Side-chain requirements of a minibinder for a bacterial DUF4437 domain-containing protein

The site on this bacterial DUF4437 domain-containing protein mixes nonpolar side chains with charged groups and exposed backbone. A binder must cover the former without stripping water from the latter and leaving them unpaired. All structures and binding effects described here are computed, and none of the binders has been made or assayed.

The target sequence is: MKRVVAHTRELEWVDGPYPGVKMKVFPSDIESGTYTILLDVPPGARLEQHDEPLNEVFYILSGTVTIEGKACTEGTYYFTPAGMSHGPFETQEGCLILVTKFSR

The starting 80-residue minibinder is: GRVLEGYEVTRDEDEGVITATAKERVSPDALEELRELVVADFYVYTQMVKAQYGADLEAEMREYREGDTSTFQVRIRRRR

Predicted structure:
Amino acid sequence: MKRVVAHTRELEWVDGPYPGVKMKVFPSDIESGTYTILLDVPPGARLEQHDEPLNEVFYILSGTVTIEGKACTEGTYYFTPAGMSHGPFETQEGCLILVTKFSR
Amino acid sequence: GRVLEGYEVTRDEDEGVITATAKERVSPDALEELRELVVADFYVYTQMVKAQYGADLEAEMREYREGDTSTFQVRIRRRR
């Protein structure tokens, strides 16, 4: 397992897993089963409530996202353990989120 | 390869294939939702592998079920 240091300017925006969402993918040990991405979520996006199959952390870097009815802004840390339902998520103006998914 | 809770990653260096596998007990009622989430995870994982190993890779997803257990795989290899 190796230390990773990467600035986002070294990474390219690619399509995310949902319509309209873009992401930058940080290097990771591919055998660890984890990943970290920078997620650019467009204005008006909504992700429905769902169960998470992996532990998921996200941290709001800019913008506002309404999570389960509560407005969350820059600096919000949000952790969902594997198997727990979370969402819905909405953003009217768009947001930038750091997301890490990992297994125990 | 290692086995981690959630999914397992293995590498076949002779075939040049990386495989990520998720195996879960899941009821039929919840299967479609789980599939959508796993497919999204495998998409992100594939982009991570491409970013590190080159964009000329291709990914194939597989799914099969035995009893209450579903197995999901993404197989990532060099494009022909």

The binder lays its first helix across the site, with strand and loop residues alongside. Each mutant derives from the best design so far, called the template.

The first mutant, Met48Gln with Ala51Gln, has lower predicted affinity. On the helix, Met48 lies against target Val25, Ser28 and Ile30. Glutamine keeps the nonpolar neighbours and hydrogen-bonds to Ser28, but an amide may suit them less well than a thioether. Gln51 only grazes Val25.

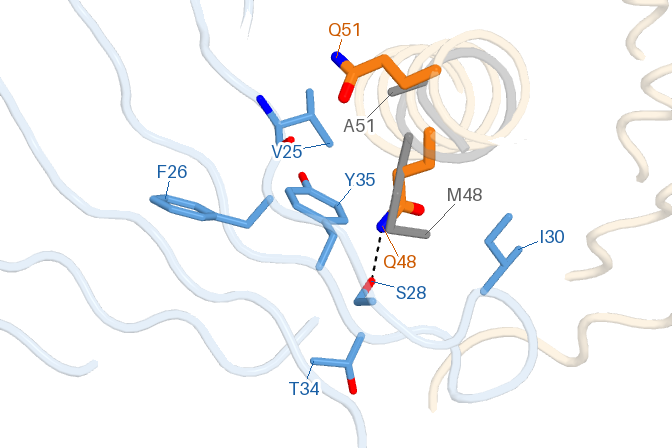
Met48Gln and Ala51Gln near target Val25, Ser28 and Ile30, with old side chains gray, new ones orange and target residues blue. Dashes in these pictures mark polar contacts in a single prediction; the discussion ignores those that don't recur across predictions.

Tyr43Ser with Ala51Gln is computed to be unfavorable. The helix residue Tyr43 covers target Asp15, Gly16, Pro17 and Met23 and hydrogen-bonds to the Asp15 backbone. Serine scarcely reaches this patch, a loss that probably outweighs Gln51's new bond to the target's Val25 backbone.

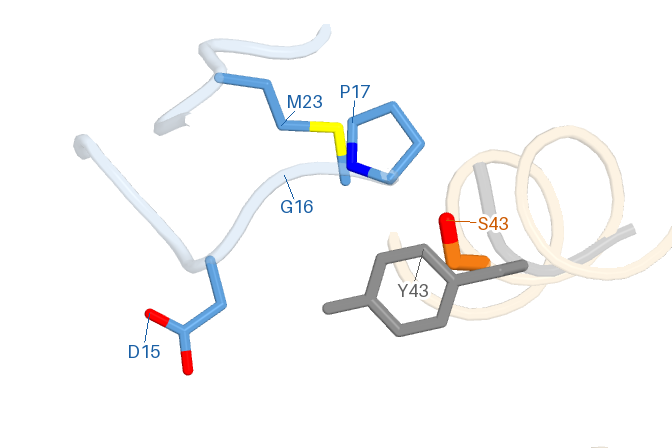
Tyr43Ser beside target Asp15, Gly16, Pro17 and Met23.

Ile18Leu with Tyr45Asp is predicted to be severely damaging. Ile18, on the second strand, and Tyr45, on the helix, both meet target Ile30 in the template. The mutant cannot be placed reliably, so the cost of a carboxylate beside that nonpolar residue remains a conjecture.

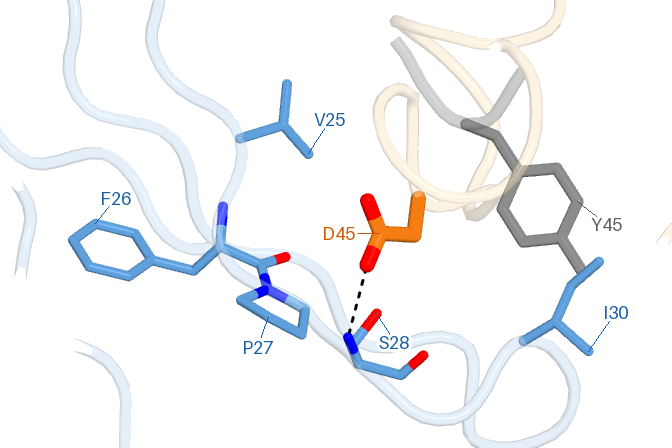
Tyr45Asp with target Val25, Ser28 and Ile30.

Glu5Leu with Met48Asn is less likely to bind, by the model. Asparagine hydrogen-bonds to target Ser28 but gives up methionine's contact with Ile30, suggesting again that a polar bond repays lost packing poorly. Loop position 5 loses only a marginal contact with the target's C-terminus.

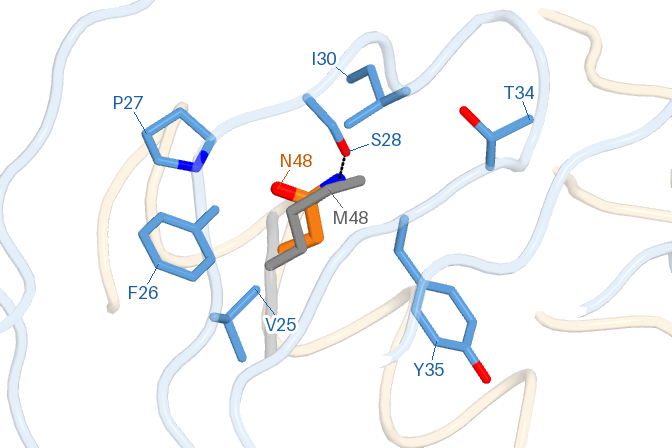
Met48Asn among target Val25, Ser28 and Ile30.

Arg11Lys with Met48Phe gives much lower predicted affinity. On the first strand, lysine keeps target Glu31 but loses Ile30. Phenylalanine retains methionine's partners and adds target Asp29, while binder Gln52 loses its bond to the Ser28 backbone. The rigid ring may crowd this region, although either mutation could be responsible.

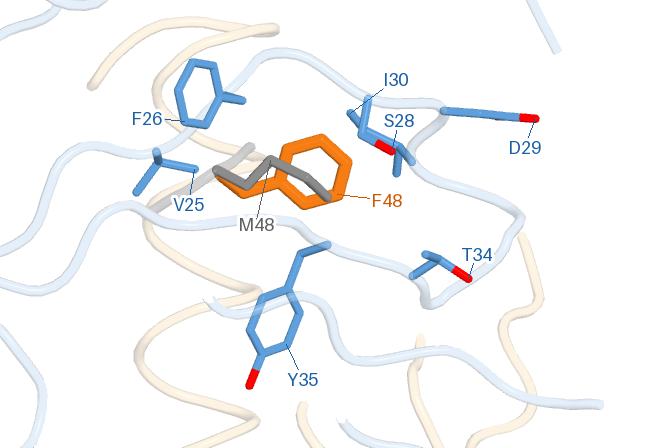
Met48Phe with target Val25, Ser28, Asp29 and Ile30.

Leu4Ala with Val49Ala is predicted to be advantageous and becomes the template. Loop residue Leu4 has no stable partner, whereas alanine brushes target Pro53, Ala82 and Gly83, and binder Tyr7 gains Pro53. A smaller side chain may let the loop settle closer. Helix position 49 stays at the fringe of target Ile30.

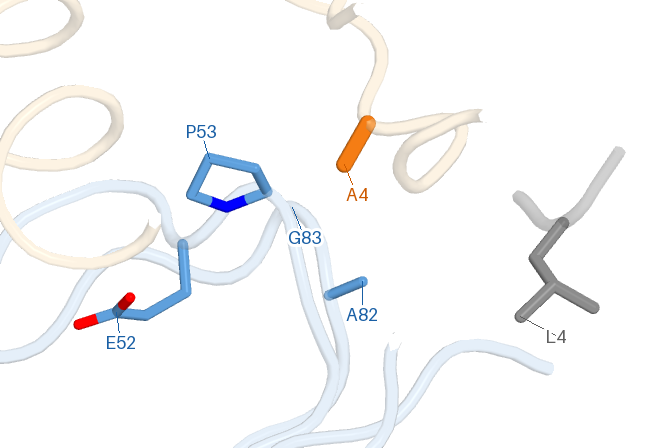
Leu4Ala near target Pro53, Ala82 and Gly83, with the old binder superposed on the new pose.

For Tyr43Leu with Gln52Met, predicted affinity is lower. Leucine only skims the target's Asp15–Pro17 loop and cannot supply tyrosine's hydrogen bond, so hydrophobicity alone seems insufficient. Further along the helix, position 52 trades packing against target Ile30 for a faint contact with Ser28.

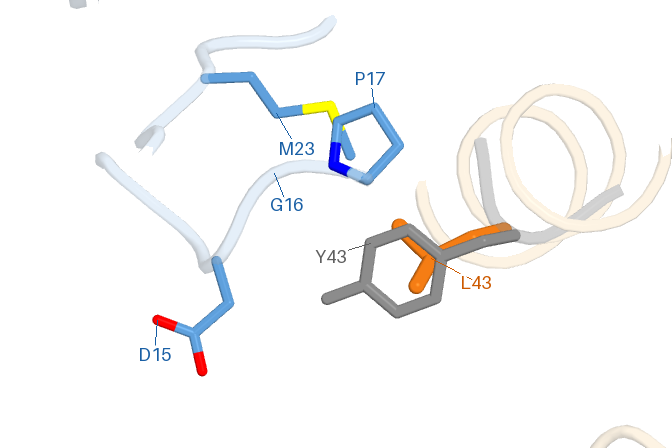
Tyr43Leu beside target Asp15, Gly16, Pro17 and Met23.

Arg2Asn with Asp41Met is computed to be strongly unfavorable, and no dependable binding geometry emerges. In the template, loop residue Arg2 pairs with target Asp51, while helix residue Asp41 pairs with target Lys101 and hydrogen-bonds to Tyr35. Neutral replacements cannot form these salt bridges, which plausibly explains the result without showing which matters more.

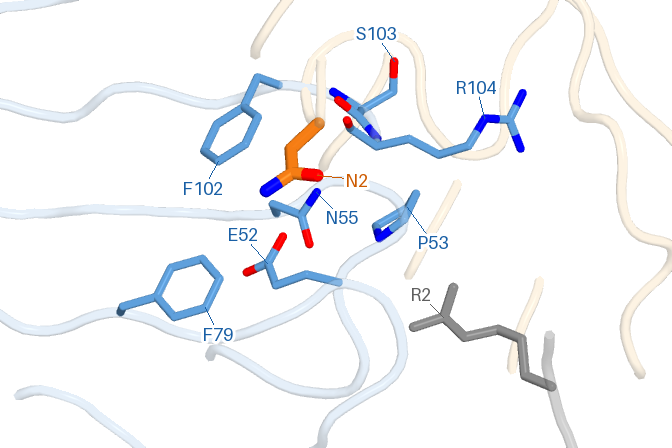
Arg2Asn, superposed on the earlier pose, with target Glu52, Pro53 and Arg104.

Leu37Ser with Tyr45Leu has higher predicted affinity, and both helix mutations are carried forward. Serine keeps target His50 and exchanges Pro53 packing for a hydrogen bond to the Asp51 backbone, perhaps satisfying a group that leucine cannot. Leu45 loses tyrosine's bond to target Gly33 and touches the surface only lightly, so its contacts suggest no benefit of their own.

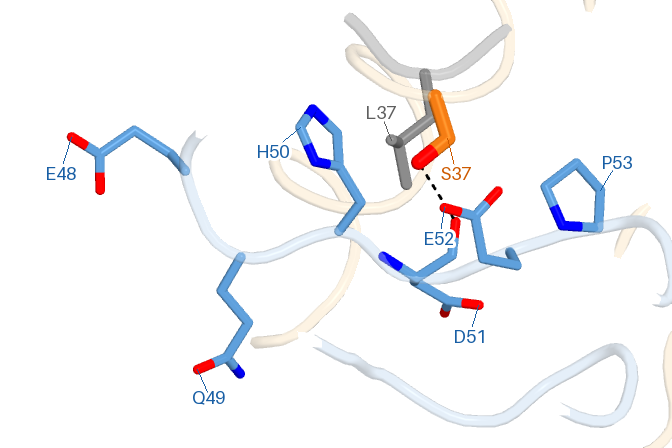
Leu37Ser beside target His50, Asp51 and Pro53.

Ala4Phe with Arg11Tyr is far less likely to bind, by the model. Ala4 now sits against target Pro53 and Ala82, but phenylalanine keeps only Pro53, and binder Arg2 loses its backbone bond to target Gly83, as though the loop were pushed away. Tyr11 also forfeits a salt bridge with target Glu31.

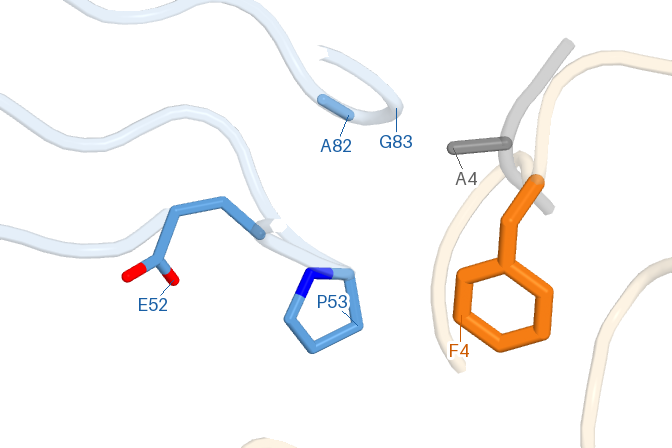
Ala4Phe near target Pro53, Ala82 and Gly83.

Ala30Arg with Met48Gln is predicted to be damaging. Arginine reaches from a previously unengaged helix position to form a salt bridge with target Asp51. Glutamine again bonds to target Ser28 but loses methionine's contact with Tyr35. The earlier mutants make position 48 the likelier cause.

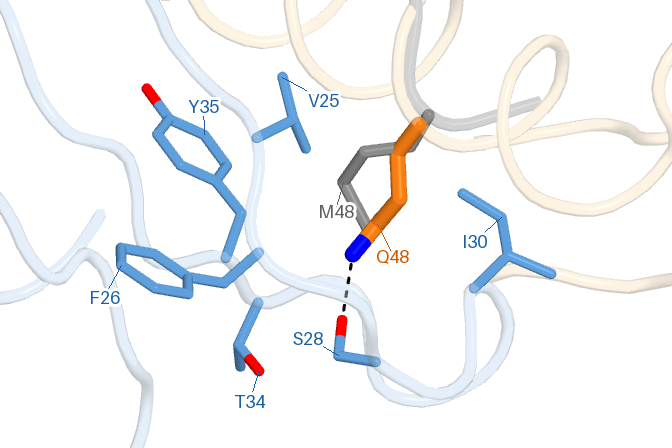
Met48Gln among target Val25, Ser28, Ile30 and Tyr35.

With Gly6Phe and Glu24Arg, predicted affinity is much lower. Phe6 rests on target Pro53, which glycine only approaches, while strand position 24 loses its slight contact there. Binder Arg2 loses both target Asp51 and Gly83, so the loop may depend on glycine's size or flexibility.

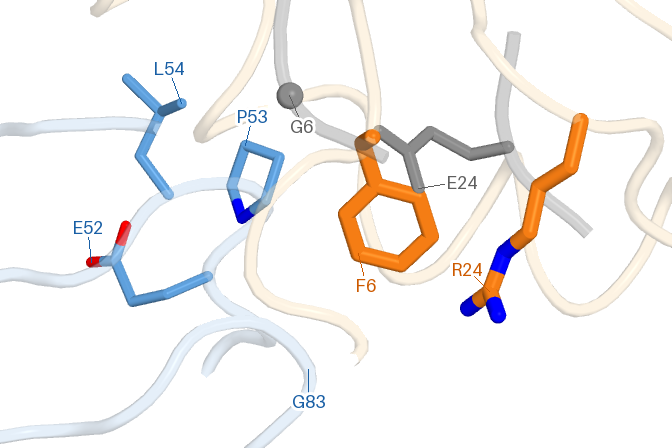
Gly6Phe and Glu24Arg near target Pro53, Leu54 and Gly83.

Ile18Phe with Ala40Val is computed to be unfavorable. Phe18 makes fuller contact with target Ile30 and adds Glu31, and on the helix Val40 meets target Pro17 and Tyr18 just as alanine does. Binder Val44 loses Pro17, hinting at crowding, but the contacts offer no clear explanation.

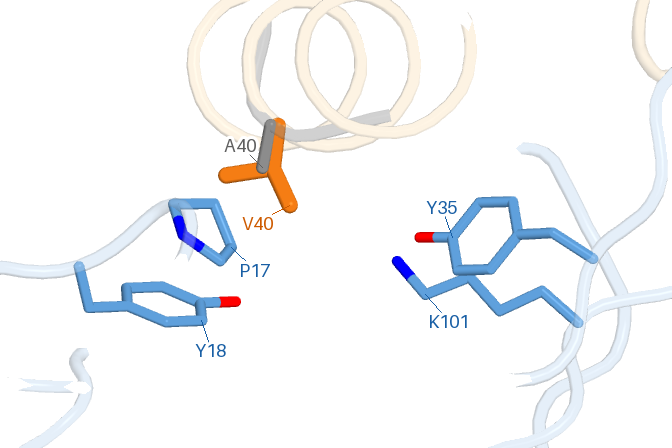
Ala40Val with target Pro17, Tyr18, Tyr35 and Lys101.

Tyr43Arg with Leu45Val lowers predicted affinity. Arginine contacts target Pro17 and bonds to its backbone but abandons Asp15, Gly16 and Met23. Valine's closer contact with target Ile30 apparently cannot offset the loss of the broad aromatic face.

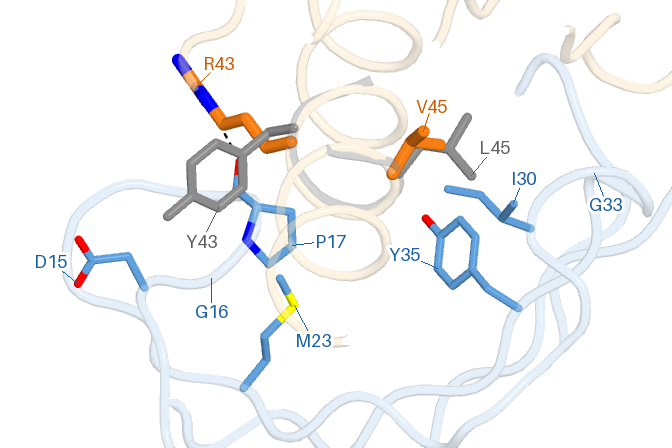
Tyr43Arg and Leu45Val with target Asp15, Pro17, Met23 and Ile30.

Ala30Arg with Ala51Gln is more likely to bind, by the model, and becomes the template. Neither alanine has a lasting partner. Arg30 pairs with target Asp51 and hydrogen-bonds to Ser85 and the Gly83 backbone, while Gln51 bonds to the target's Val25 backbone. Long polar side chains thus extend the helix's reach at both ends, which suggests that their earlier setbacks stem from the accompanying mutations at positions 43 and 48.

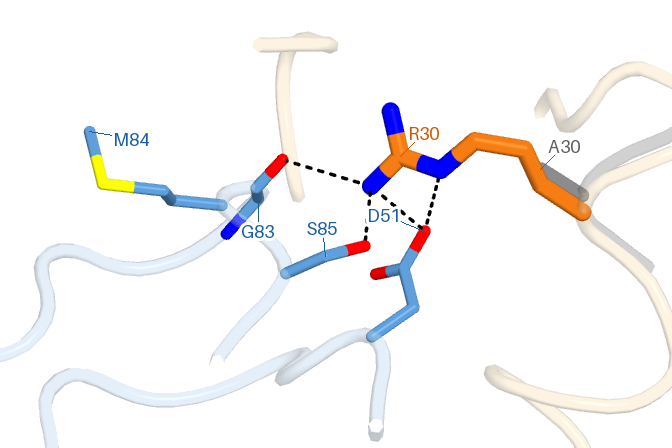
Ala30Arg beside target Asp51, Gly83 and Ser85.

Ala4Phe with Gln47Val is predicted to be strongly damaging. Helix position 47 retains target Met23, but Phe4 again loses Ala82, and binder Arg2 loses its bonds to target Asp51 and Gly83. A similar result with a different companion mutation points to bulk at position 4.

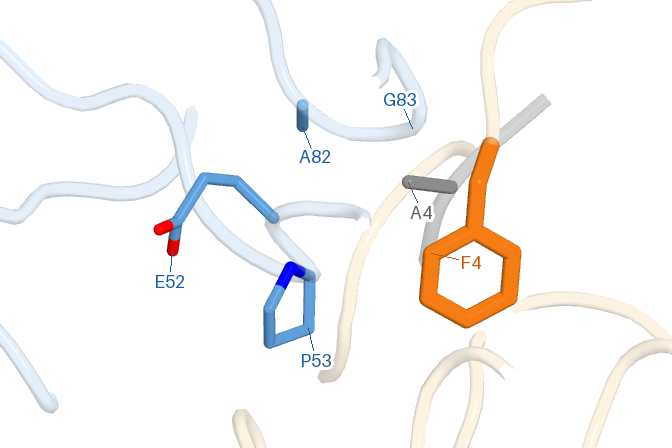
Ala4Phe with target Glu52, Pro53, Ala82 and Gly83.

Tyr7Val with Arg30Tyr is computed to be unfavorable. In the loop, valine preserves contact with target Pro53 and Leu54. Tyr30 finds no regular partner, so the loss of arginine's salt bridge and hydrogen bonds around target Asp51 is the more probable cause.

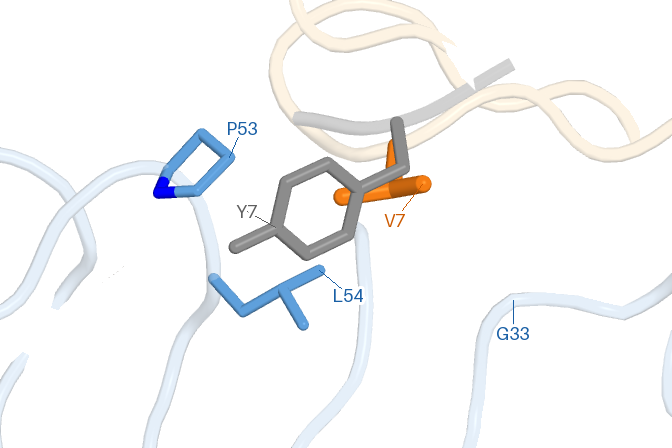
Tyr7Val near target Gly33, Pro53 and Leu54.

The best design carries Leu4Ala, Ala30Arg, Leu37Ser, Tyr45Leu, Val49Ala and Ala51Gln. Its interface is confidently modelled, and its predicted affinity is much higher than that of the starting design.

Its sequence is: GRVAEGYEVTRDEDEGVITATAKERVSPDRLEELRESVVADFYVLTQMAKQQYGADLEAEMREYREGDTSTFQVRIRRRR

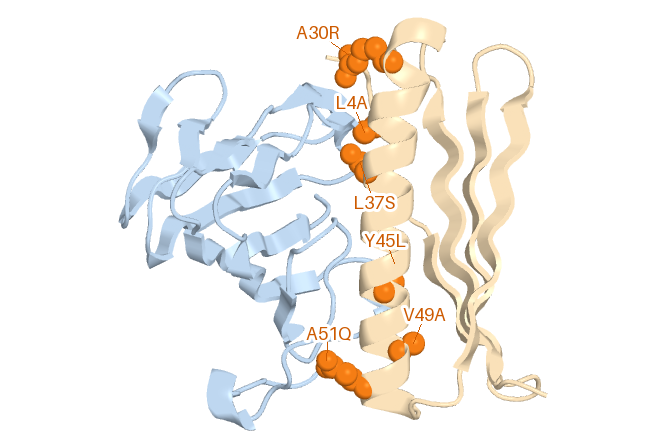
The final complex, with the target pale blue, the binder pale orange and side chains that differ from the start as orange spheres.

Because the mutations come in pairs, preferences at single positions are inferences. The predictions favor a helix with a largely nonpolar centre: aromatic Tyr43 over the target's Asp15–Pro17 loop, small Ala40 and Val44 beside it, and flexible Met48 against target Val25, Ile30 and Tyr35. Around this centre they favor matched charges, with binder Asp41 facing target Lys101 and binder Arg2 and Arg30 facing target Asp51. Binder Ser37 and Gln51 add hydrogen bonds to the target's backbone, and small residues at positions 4 and 6 appear to keep the N-terminal loop seated. The predictions argue against bulk at those loop positions, amides or phenylalanine at 48, aspartate at 45, replacing Tyr43, and removing the salt bridges.